Designing a minibinder against a GIY-YIG nuclease family protein from Bradyrhizobium barranii

The surface that the binder covers is a largely nonpolar patch of helix, rich in alanine and proline, bordered by an acidic loop and a few arginines. It belongs to a GIY-YIG nuclease family protein from Bradyrhizobium barranii, and the binder is a helical miniprotein of 85 residues. Every structure and effect described here is computed, and none comes from a binding measurement.

Target sequence: MSADWSRRFLPPVREHRQLYVIQDPGSGFLKIGKAFDPEGRLSQFQTGTPHQLTIVHTHCCEDDAEAPALEPMVHRILAEHRVRGEWFNVTLDQAKAAIAQARAQLFR

Starting binder sequence: MSKKKKRYIAYLKIIAEELKRKIKNNKKYDYYDDNYDRIIDRIINNPDDPDAAIKILEELKNKSPDIVKDIIEDLLRIARKLIAQ

Predicted structure:
């Protein structure tokens, strides 16, 4: 048996919210939000568009307050790239860097 | 102060600031900015009666617009964990 259990490393979604990054394939814009169940949340958004949205990243939070604290911090870091609401014209690498920056500030 | 306690205080401050922003952006609901600040400060600075501070925050949630109830519920959850420290 492989030691690669990290492929299934997502914590139970019912214990606390995770940060998710959803991509619209038409525009490439990224939606950054939070949910207990990112896949269920994506299904809700999917009803509003014929384009197949995808979760391109989830940040595994350590407790049930991390996502509610990180989300507004990440949105503020990316504010100059905001398109509308929680949608940003940034690359996935930029979104990941903003999450890492926010976490570093929060856990310092 | 413990790392965990510092973390919960940081969460409270950030989420309280987001609550304030949402209330200010909704011009219909300007009545609780000072009350939320005072309650959060009491919780953070180890109030004489932490259960009373939680009760007041619960009452403020019940009187608040629906658009901020989930944020206040997050504040309540974290405040209860902080007090239990």
């Amino acid at each position: 048996m492989s030691a690669d259990w990290s492929r299934r490393f997502l914590p139970p979604v019912r214990e606390h919210r995770q940060l998710y990054v959803i991509q619209d394939p038409g525009s490439g814009f990224l939606k950054i939000g939070k949910a207990f169940d990112p896949e269920g949340r994506l299904s809700q958004f999917q009803t509003g568009t014929p384009h197949q949205l995808t979760i391109v990243h989830t940040h595994c939070c350590e407790d049930d307050a991390e996502a509610p604290a990180l989300e507004p911090m990440v949105h503020r870091i990316l504010a100059e790239h905001r398109v509308r609401g929680e949608w940003f014209n940034v690359t996935l690498d930029q979104a990941k860097a903003a999450i890492a920056q926010a976490r570093a500030q929060l856990f310092r | 102060m413990s790392k965990k306690k510092k973390r919960y205080i940081a969460y409270l401050k950030i989420i309280a600031e987001e609550l304030k922003r949402k209330i200010k952006n909704n011009k219909k609901y300007d009545y609780y900015d000072d009350n939320y600040d005072r309650i959060i400060d009491r919780i953070i600075n180890n109030p004489d009666d932490p259960d009373a501070a939680i009760k007041i925050l619960e009452e403020l949630k019940n009187k608040s617009p629906d658009i901020v109830k989930d944020i206040i519920e997050d504040l309540l959850r974290i405040a209860r964990k902080l007090i239990a420290q």

The target's patch consists of P68, A69, P72 and M73, with L106 and F107 alongside, and the acidic loop runs from E62 to E66. From the binder's first helix, Y11, I14, I15 and E18 lie against this surface, while R7 forms a salt bridge with target E62. From its fourth helix, I78 touches target A65, and D74 and K81 pair with target R17 and D64, respectively. Each step alters the baseline, meaning the best design so far, and all substitutions are in the binder.

The first step combines R7Y and E18V and is predicted to impair binding severely. In the baseline, R7 pairs with target E62 and rests on F107, while E18 lies against target P72. Both replacements remove a charge, and tyrosine cannot make the salt bridge. The variant has no reliable placement on the target, so neither substitution can be blamed alone.

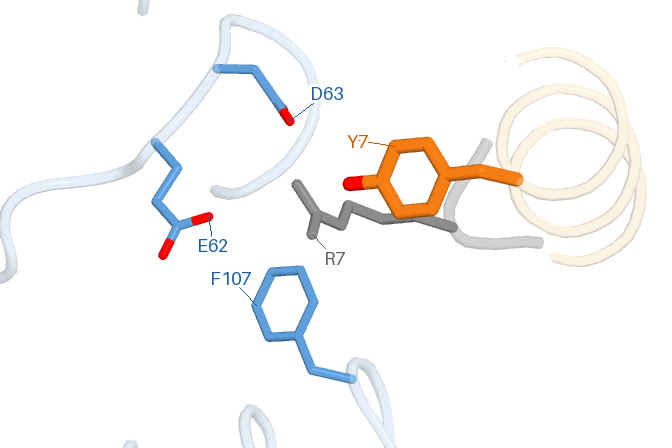
R7Y laid onto the baseline's pose near target E62, D63 and F107, with the old side chain gray, the new one orange and target residues blue. The close-ups each come from a single predicted structure, whose polar contacts are dashed; the text follows the consensus of the predictions, so the two can differ.

R77N, in the fourth helix, is predicted to improve binding. Binder R77 sits close to target R17, positive charge beside positive charge, whereas the neutral asparagine makes no lasting contact. The gain probably comes from relieving repulsion, which shows that a substitution can help without adding an interaction. N77 joins the baseline.

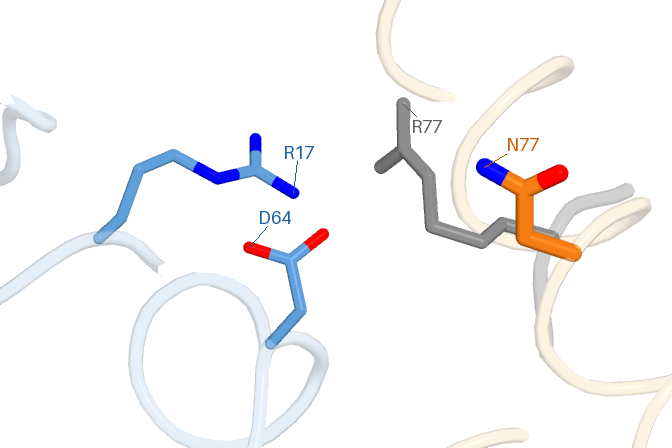
R77N with target R17 and D64.

Together, Y11I and I15Y are predicted to impair binding greatly. Binder Y11 hydrogen bonds to target D63 and spreads across A65, E66, A69, L106 and F107, while I15 sits on P68 and A69. The pair takes a ring away from the broad contact and puts one at the compact contact. That may spoil the fit at either place, but no convincing complex emerges to show which.

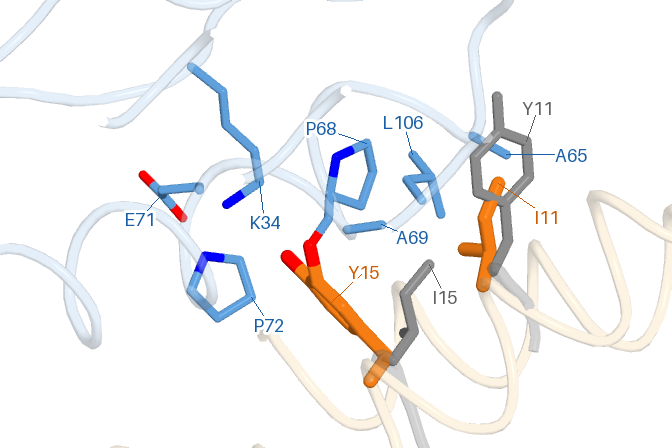
Y11I and I15Y with target residues including A65, P68, A69 and L106.

A large impairment is also predicted for Y11H with I15W. Histidine keeps a ring at position 11 but is shorter and more polar than tyrosine, and tryptophan is far bulkier than isoleucine. Crowding against target P68 and A69 is plausible, although the binding arrangement is too uncertain to confirm it.

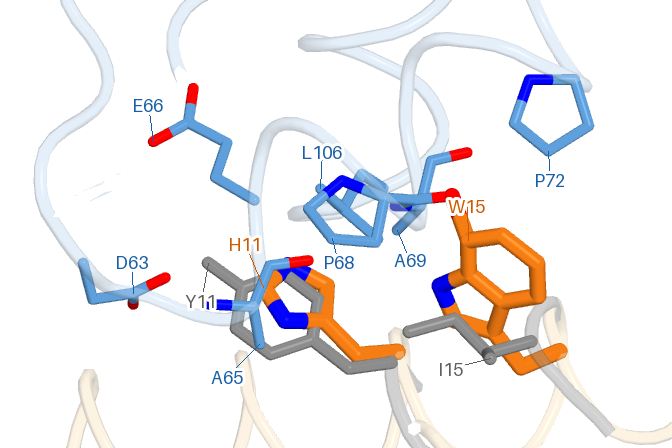
Y11H and I15W with target residues including D63, P68, A69 and L106.

The step that pairs R21Y with D74E is predicted to impair binding. Tyrosine removes a positive charge from near target R76 and finds no steady partner. Glutamate at 74 keeps both the salt bridge with target R17 and the contact with P68. These contacts do not explain the loss, and the baseline retains R21 and D74.

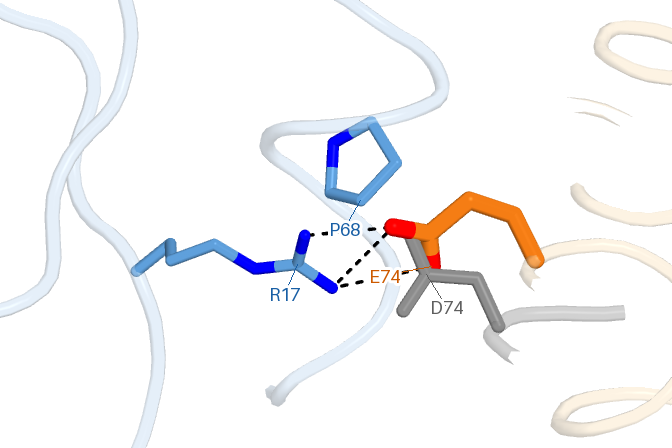
D74E with target R17 and P68.

On its own, I78K is predicted to impair binding sharply. The fourth helix uses I78 to cover target A65, and with lysine there the binder has no well-defined position. Despite the acidic residues nearby, the immediate partner is a methyl group, which probably makes a charged side chain costly to bury.

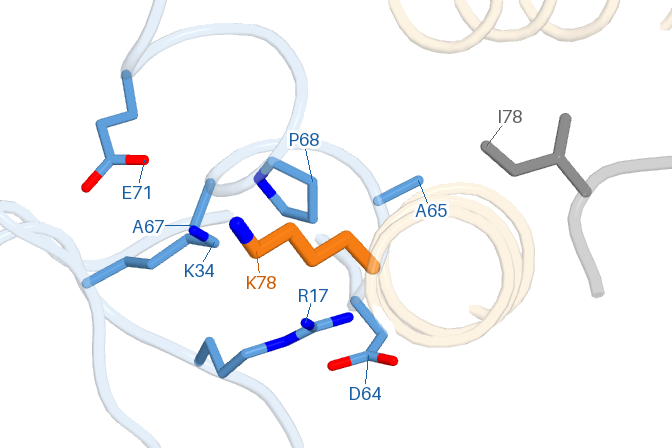
I78K laid onto the baseline's pose, with target residues including D64, A65 and P68.

R7P with Y8A is predicted to impair binding heavily. The binder gives up the arginine that reaches target E62 and F107, along with a tyrosine that only grazes D63. Proline also lacks the backbone hydrogen that a helix needs, so the first helix may be distorted. No dependable model of the complex is available to separate these effects.

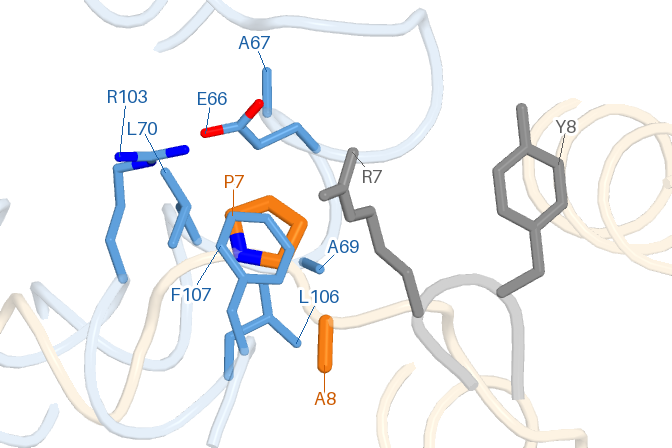
R7P and Y8A laid onto the baseline's pose, with target residues including E66, L106 and F107.

For R7I with A10I, the prediction is a large impairment of binding. I7 still touches target F107 but cannot pair with E62, and I10 only brushes L106, as alanine did. Binder Y11 loses its hydrogen bond to target D63, and new contacts from binder R21 and K81 do not compensate. The result suggests that nonpolar contact alone is insufficient at position 7, though A10I may share the blame.

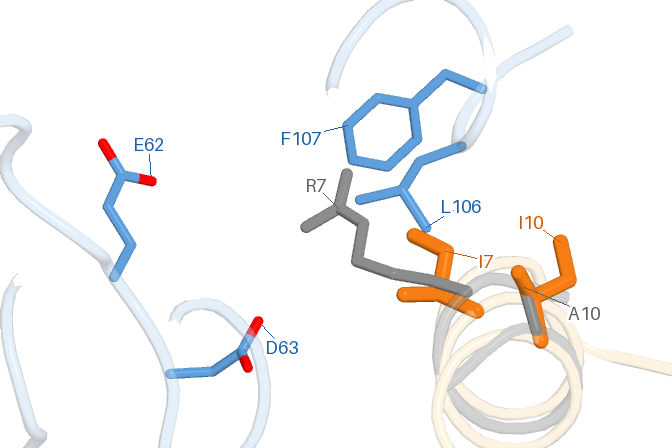
R7I and A10I with target E62, D63, L106 and F107.

Combining I15P and R21E is predicted to impair binding drastically. Glutamate at 21 might be expected to suit target R76, but proline lands within the first helix, just where it meets target P68 and A69. A disrupted helix is a reasonable guess, since the variant cannot be placed with confidence. The value of R21E alone remains unknown.

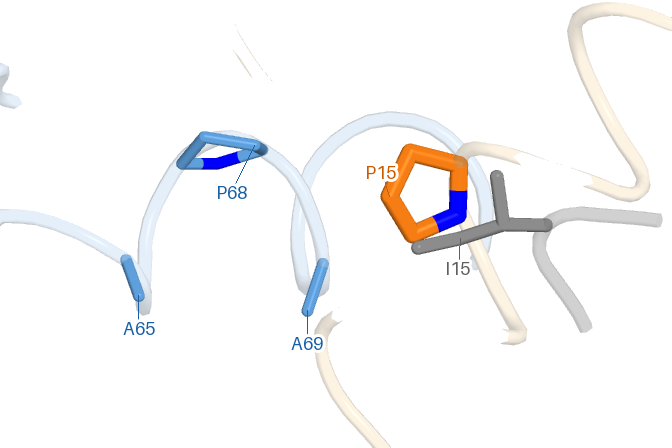
I15P with target A65, P68 and A69.

Y8K and E18N together are predicted to impair binding by a wide margin. Lysine replaces the ring at the edge of target D63, and asparagine shortens and neutralizes the side chain on P72, near R76. A lysine beside an acidic loop looks attractive on paper, yet no trustworthy complex forms in the prediction, and the cause is unresolved.

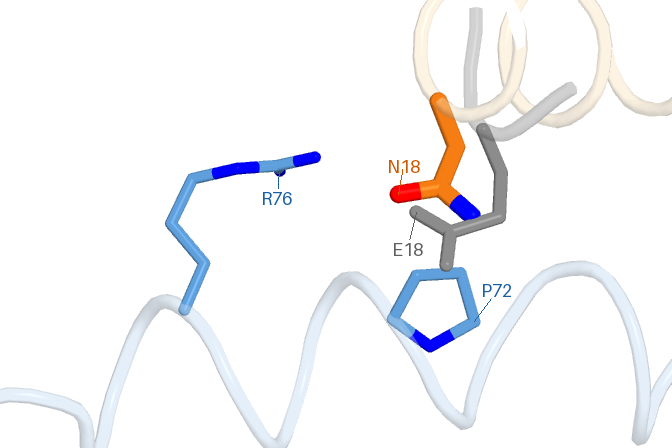
E18N with target P72 and R76.

The step that introduces I15V and K81M is predicted to improve binding. Valine, one carbon smaller than isoleucine, still covers target P68 and A69. Binder K81 has no steady contact in the current baseline, whereas methionine lies against target D63 and A65. Around them, binder Y8 takes over the hydrogen bond to D63 from Y11 and gains contact with A65, R7 reaches target L106, and R21 is no longer close to target R76. The binder seems to settle more snugly, though the credit cannot be divided. Both substitutions are carried forward.

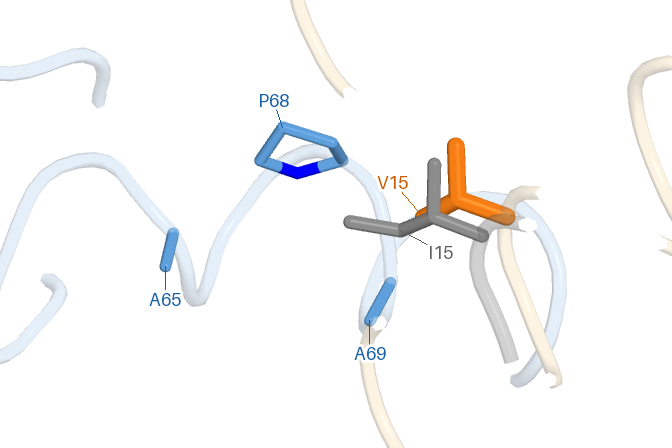
I15V with target A65, P68 and A69.

D70E with L82I, both in the fourth helix, is predicted to leave binding essentially unchanged. The longer E70 reaches target R17 to form a salt bridge, while position 82 has no steady contact before or after. An exposed ion pair may add little, especially when binder D74 already engages that arginine. Neither substitution is kept.

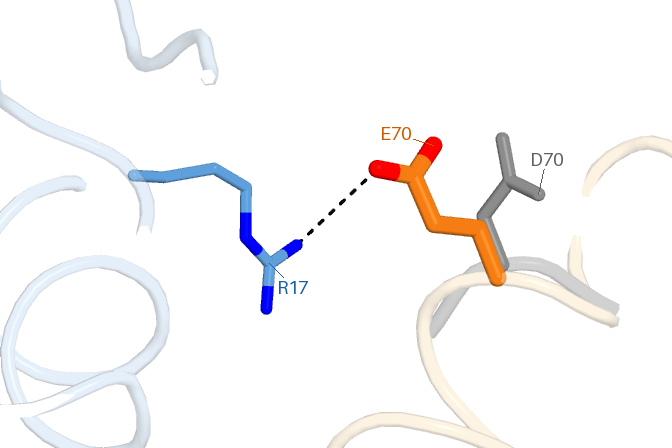
D70E with target R17.

Made alone, Y11L is predicted to impair binding. Leucine touches the same target residues as tyrosine now does: A65, E66, A69 and L106. Binder R7 gains salt bridges with target D63 and E66 but leaves L106, and binder R21 returns to the vicinity of target R76. The broad ring probably fills this site better and holds the helix in a more favorable position.

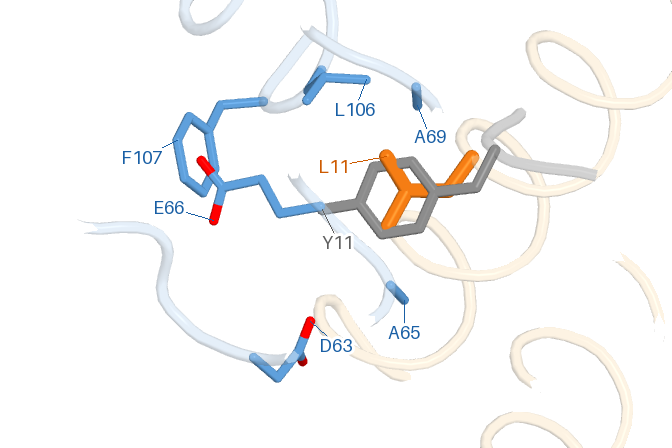
Y11L with target residues including A65, E66, A69 and L106.

Binding is predicted to be greatly impaired by K3R with V15L. Position 3 loses only a glancing contact with target R108. Leucine at 15 keeps target P68 but loses A69, and several recent gains disappear: binder R7 on L106, the hydrogen bond from Y8 to D63, and M81 on D63. That hydrogen bond reverts to Y11, and binder R21 again approaches target R76.

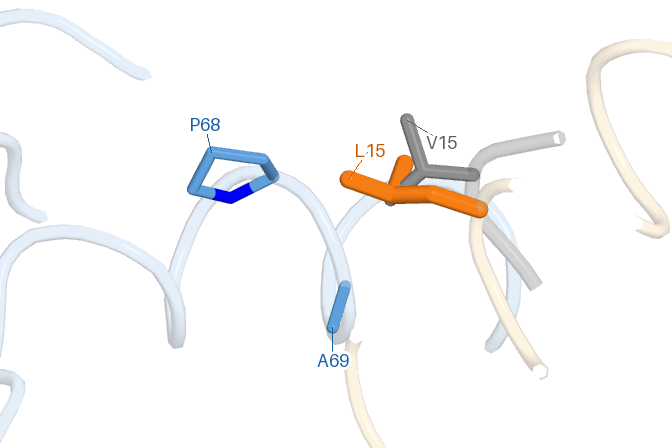
V15L with target P68 and A69.

E18D is predicted to make no appreciable difference to binding. In the current baseline, E18 both rests on target P72 and pairs with R76. The shorter aspartate keeps the P72 contact and its charge but loses the salt bridge, so that bridge appears dispensable. E18 stays.

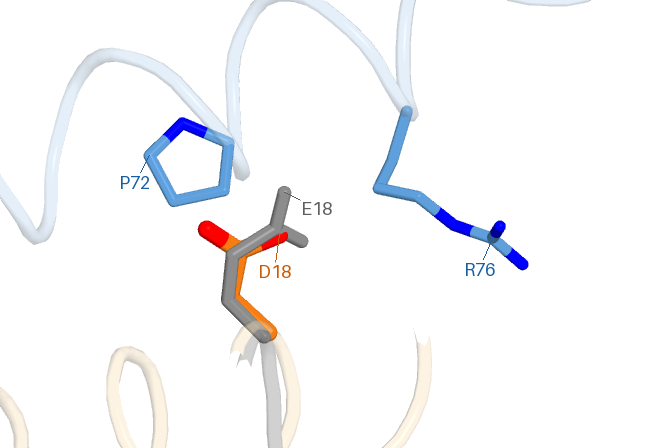
E18D with target P72 and R76.

V15L by itself is predicted to impair binding severely. Contact with target A69 is lost and the same wider rearrangement follows, so K3R is not needed to explain the earlier result. Valine and isoleucine both branch at the first side-chain carbon, and both reach A69. Leucine branches one carbon farther out, which suggests that shape matters here more than hydrophobicity.

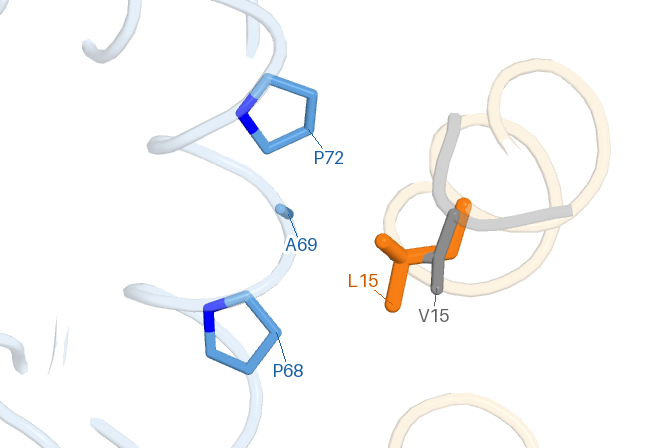
V15L with target P68, A69 and P72.

A large impairment of binding is predicted for D74L. Aspartate pairs with target R17 while touching P68, and leucine, though similar in shape, offers the arginine no charge. The binder no longer finds a credible position. Compared with the spare bridge from E70, this ion pair beside the nonpolar patch seems much more important.

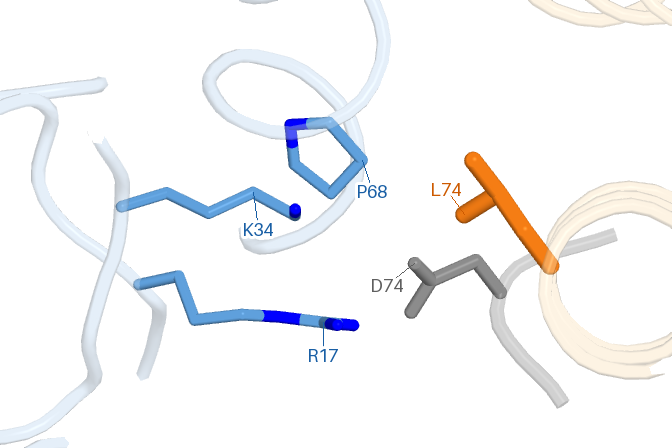
D74L with target R17, K34 and P68.

K3E with Y11N is predicted to impair binding. Position 3 again loses its faint contact with target R108. Asparagine at 11 hydrogen bonds to the backbone of target A65 and still touches A69 and L106, but it gives up E66, and binder R7 slips off L106. The new hydrogen bond probably cannot replace the ring's packing, although K3E is not tested separately.

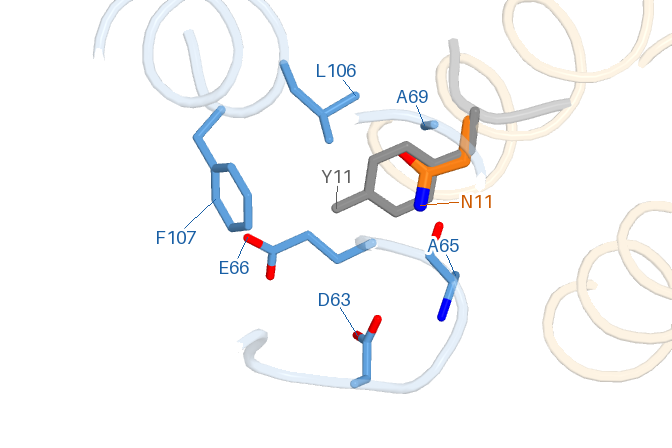
Y11N with target residues including A65, E66, A69 and L106.

The best design overall carries I15V, R77N and K81M. It is predicted to bind far better than the starting design, with a confidently modelled interface.

Final binder sequence: MSKKKKRYIAYLKIVAEELKRKIKNNKKYDYYDDNYDRIIDRIINNPDDPDAAIKILEELKNKSPDIVKDIIEDLLNIARMLIAQ

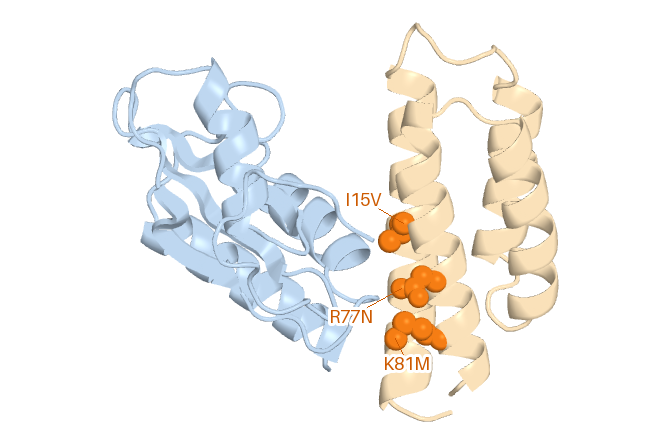
The whole final complex, with the target pale blue, the binder pale orange and the side chains that differ from the start as orange spheres.

For this target, the predictions favor a closely fitted nonpolar center. Binder position 11 prefers tyrosine across target A65, E66, A69 and L106, and position 15 suits valine or isoleucine on P68 and A69. I78 covers target A65, and I14, which is never varied, covers A69 and M73. Methionine at 81, introduced together with V15, extends the packing toward the acidic loop.

Around that center, the predictions favor aspartate at binder position 74 for target R17 and a neutral residue at 77. They also support keeping R7 for target E62 and Y8 for D63, and either acidic residue at 18 over P72, although the evidence for 7 and 8 comes only from paired substitutions. They argue against leucine at 15 or 74, lysine at 78 and smaller side chains at 11, and less directly against large rings at 15 and proline in the first helix. Extra salt bridges at the rim bring no clear predicted benefit, while removing a repulsion does.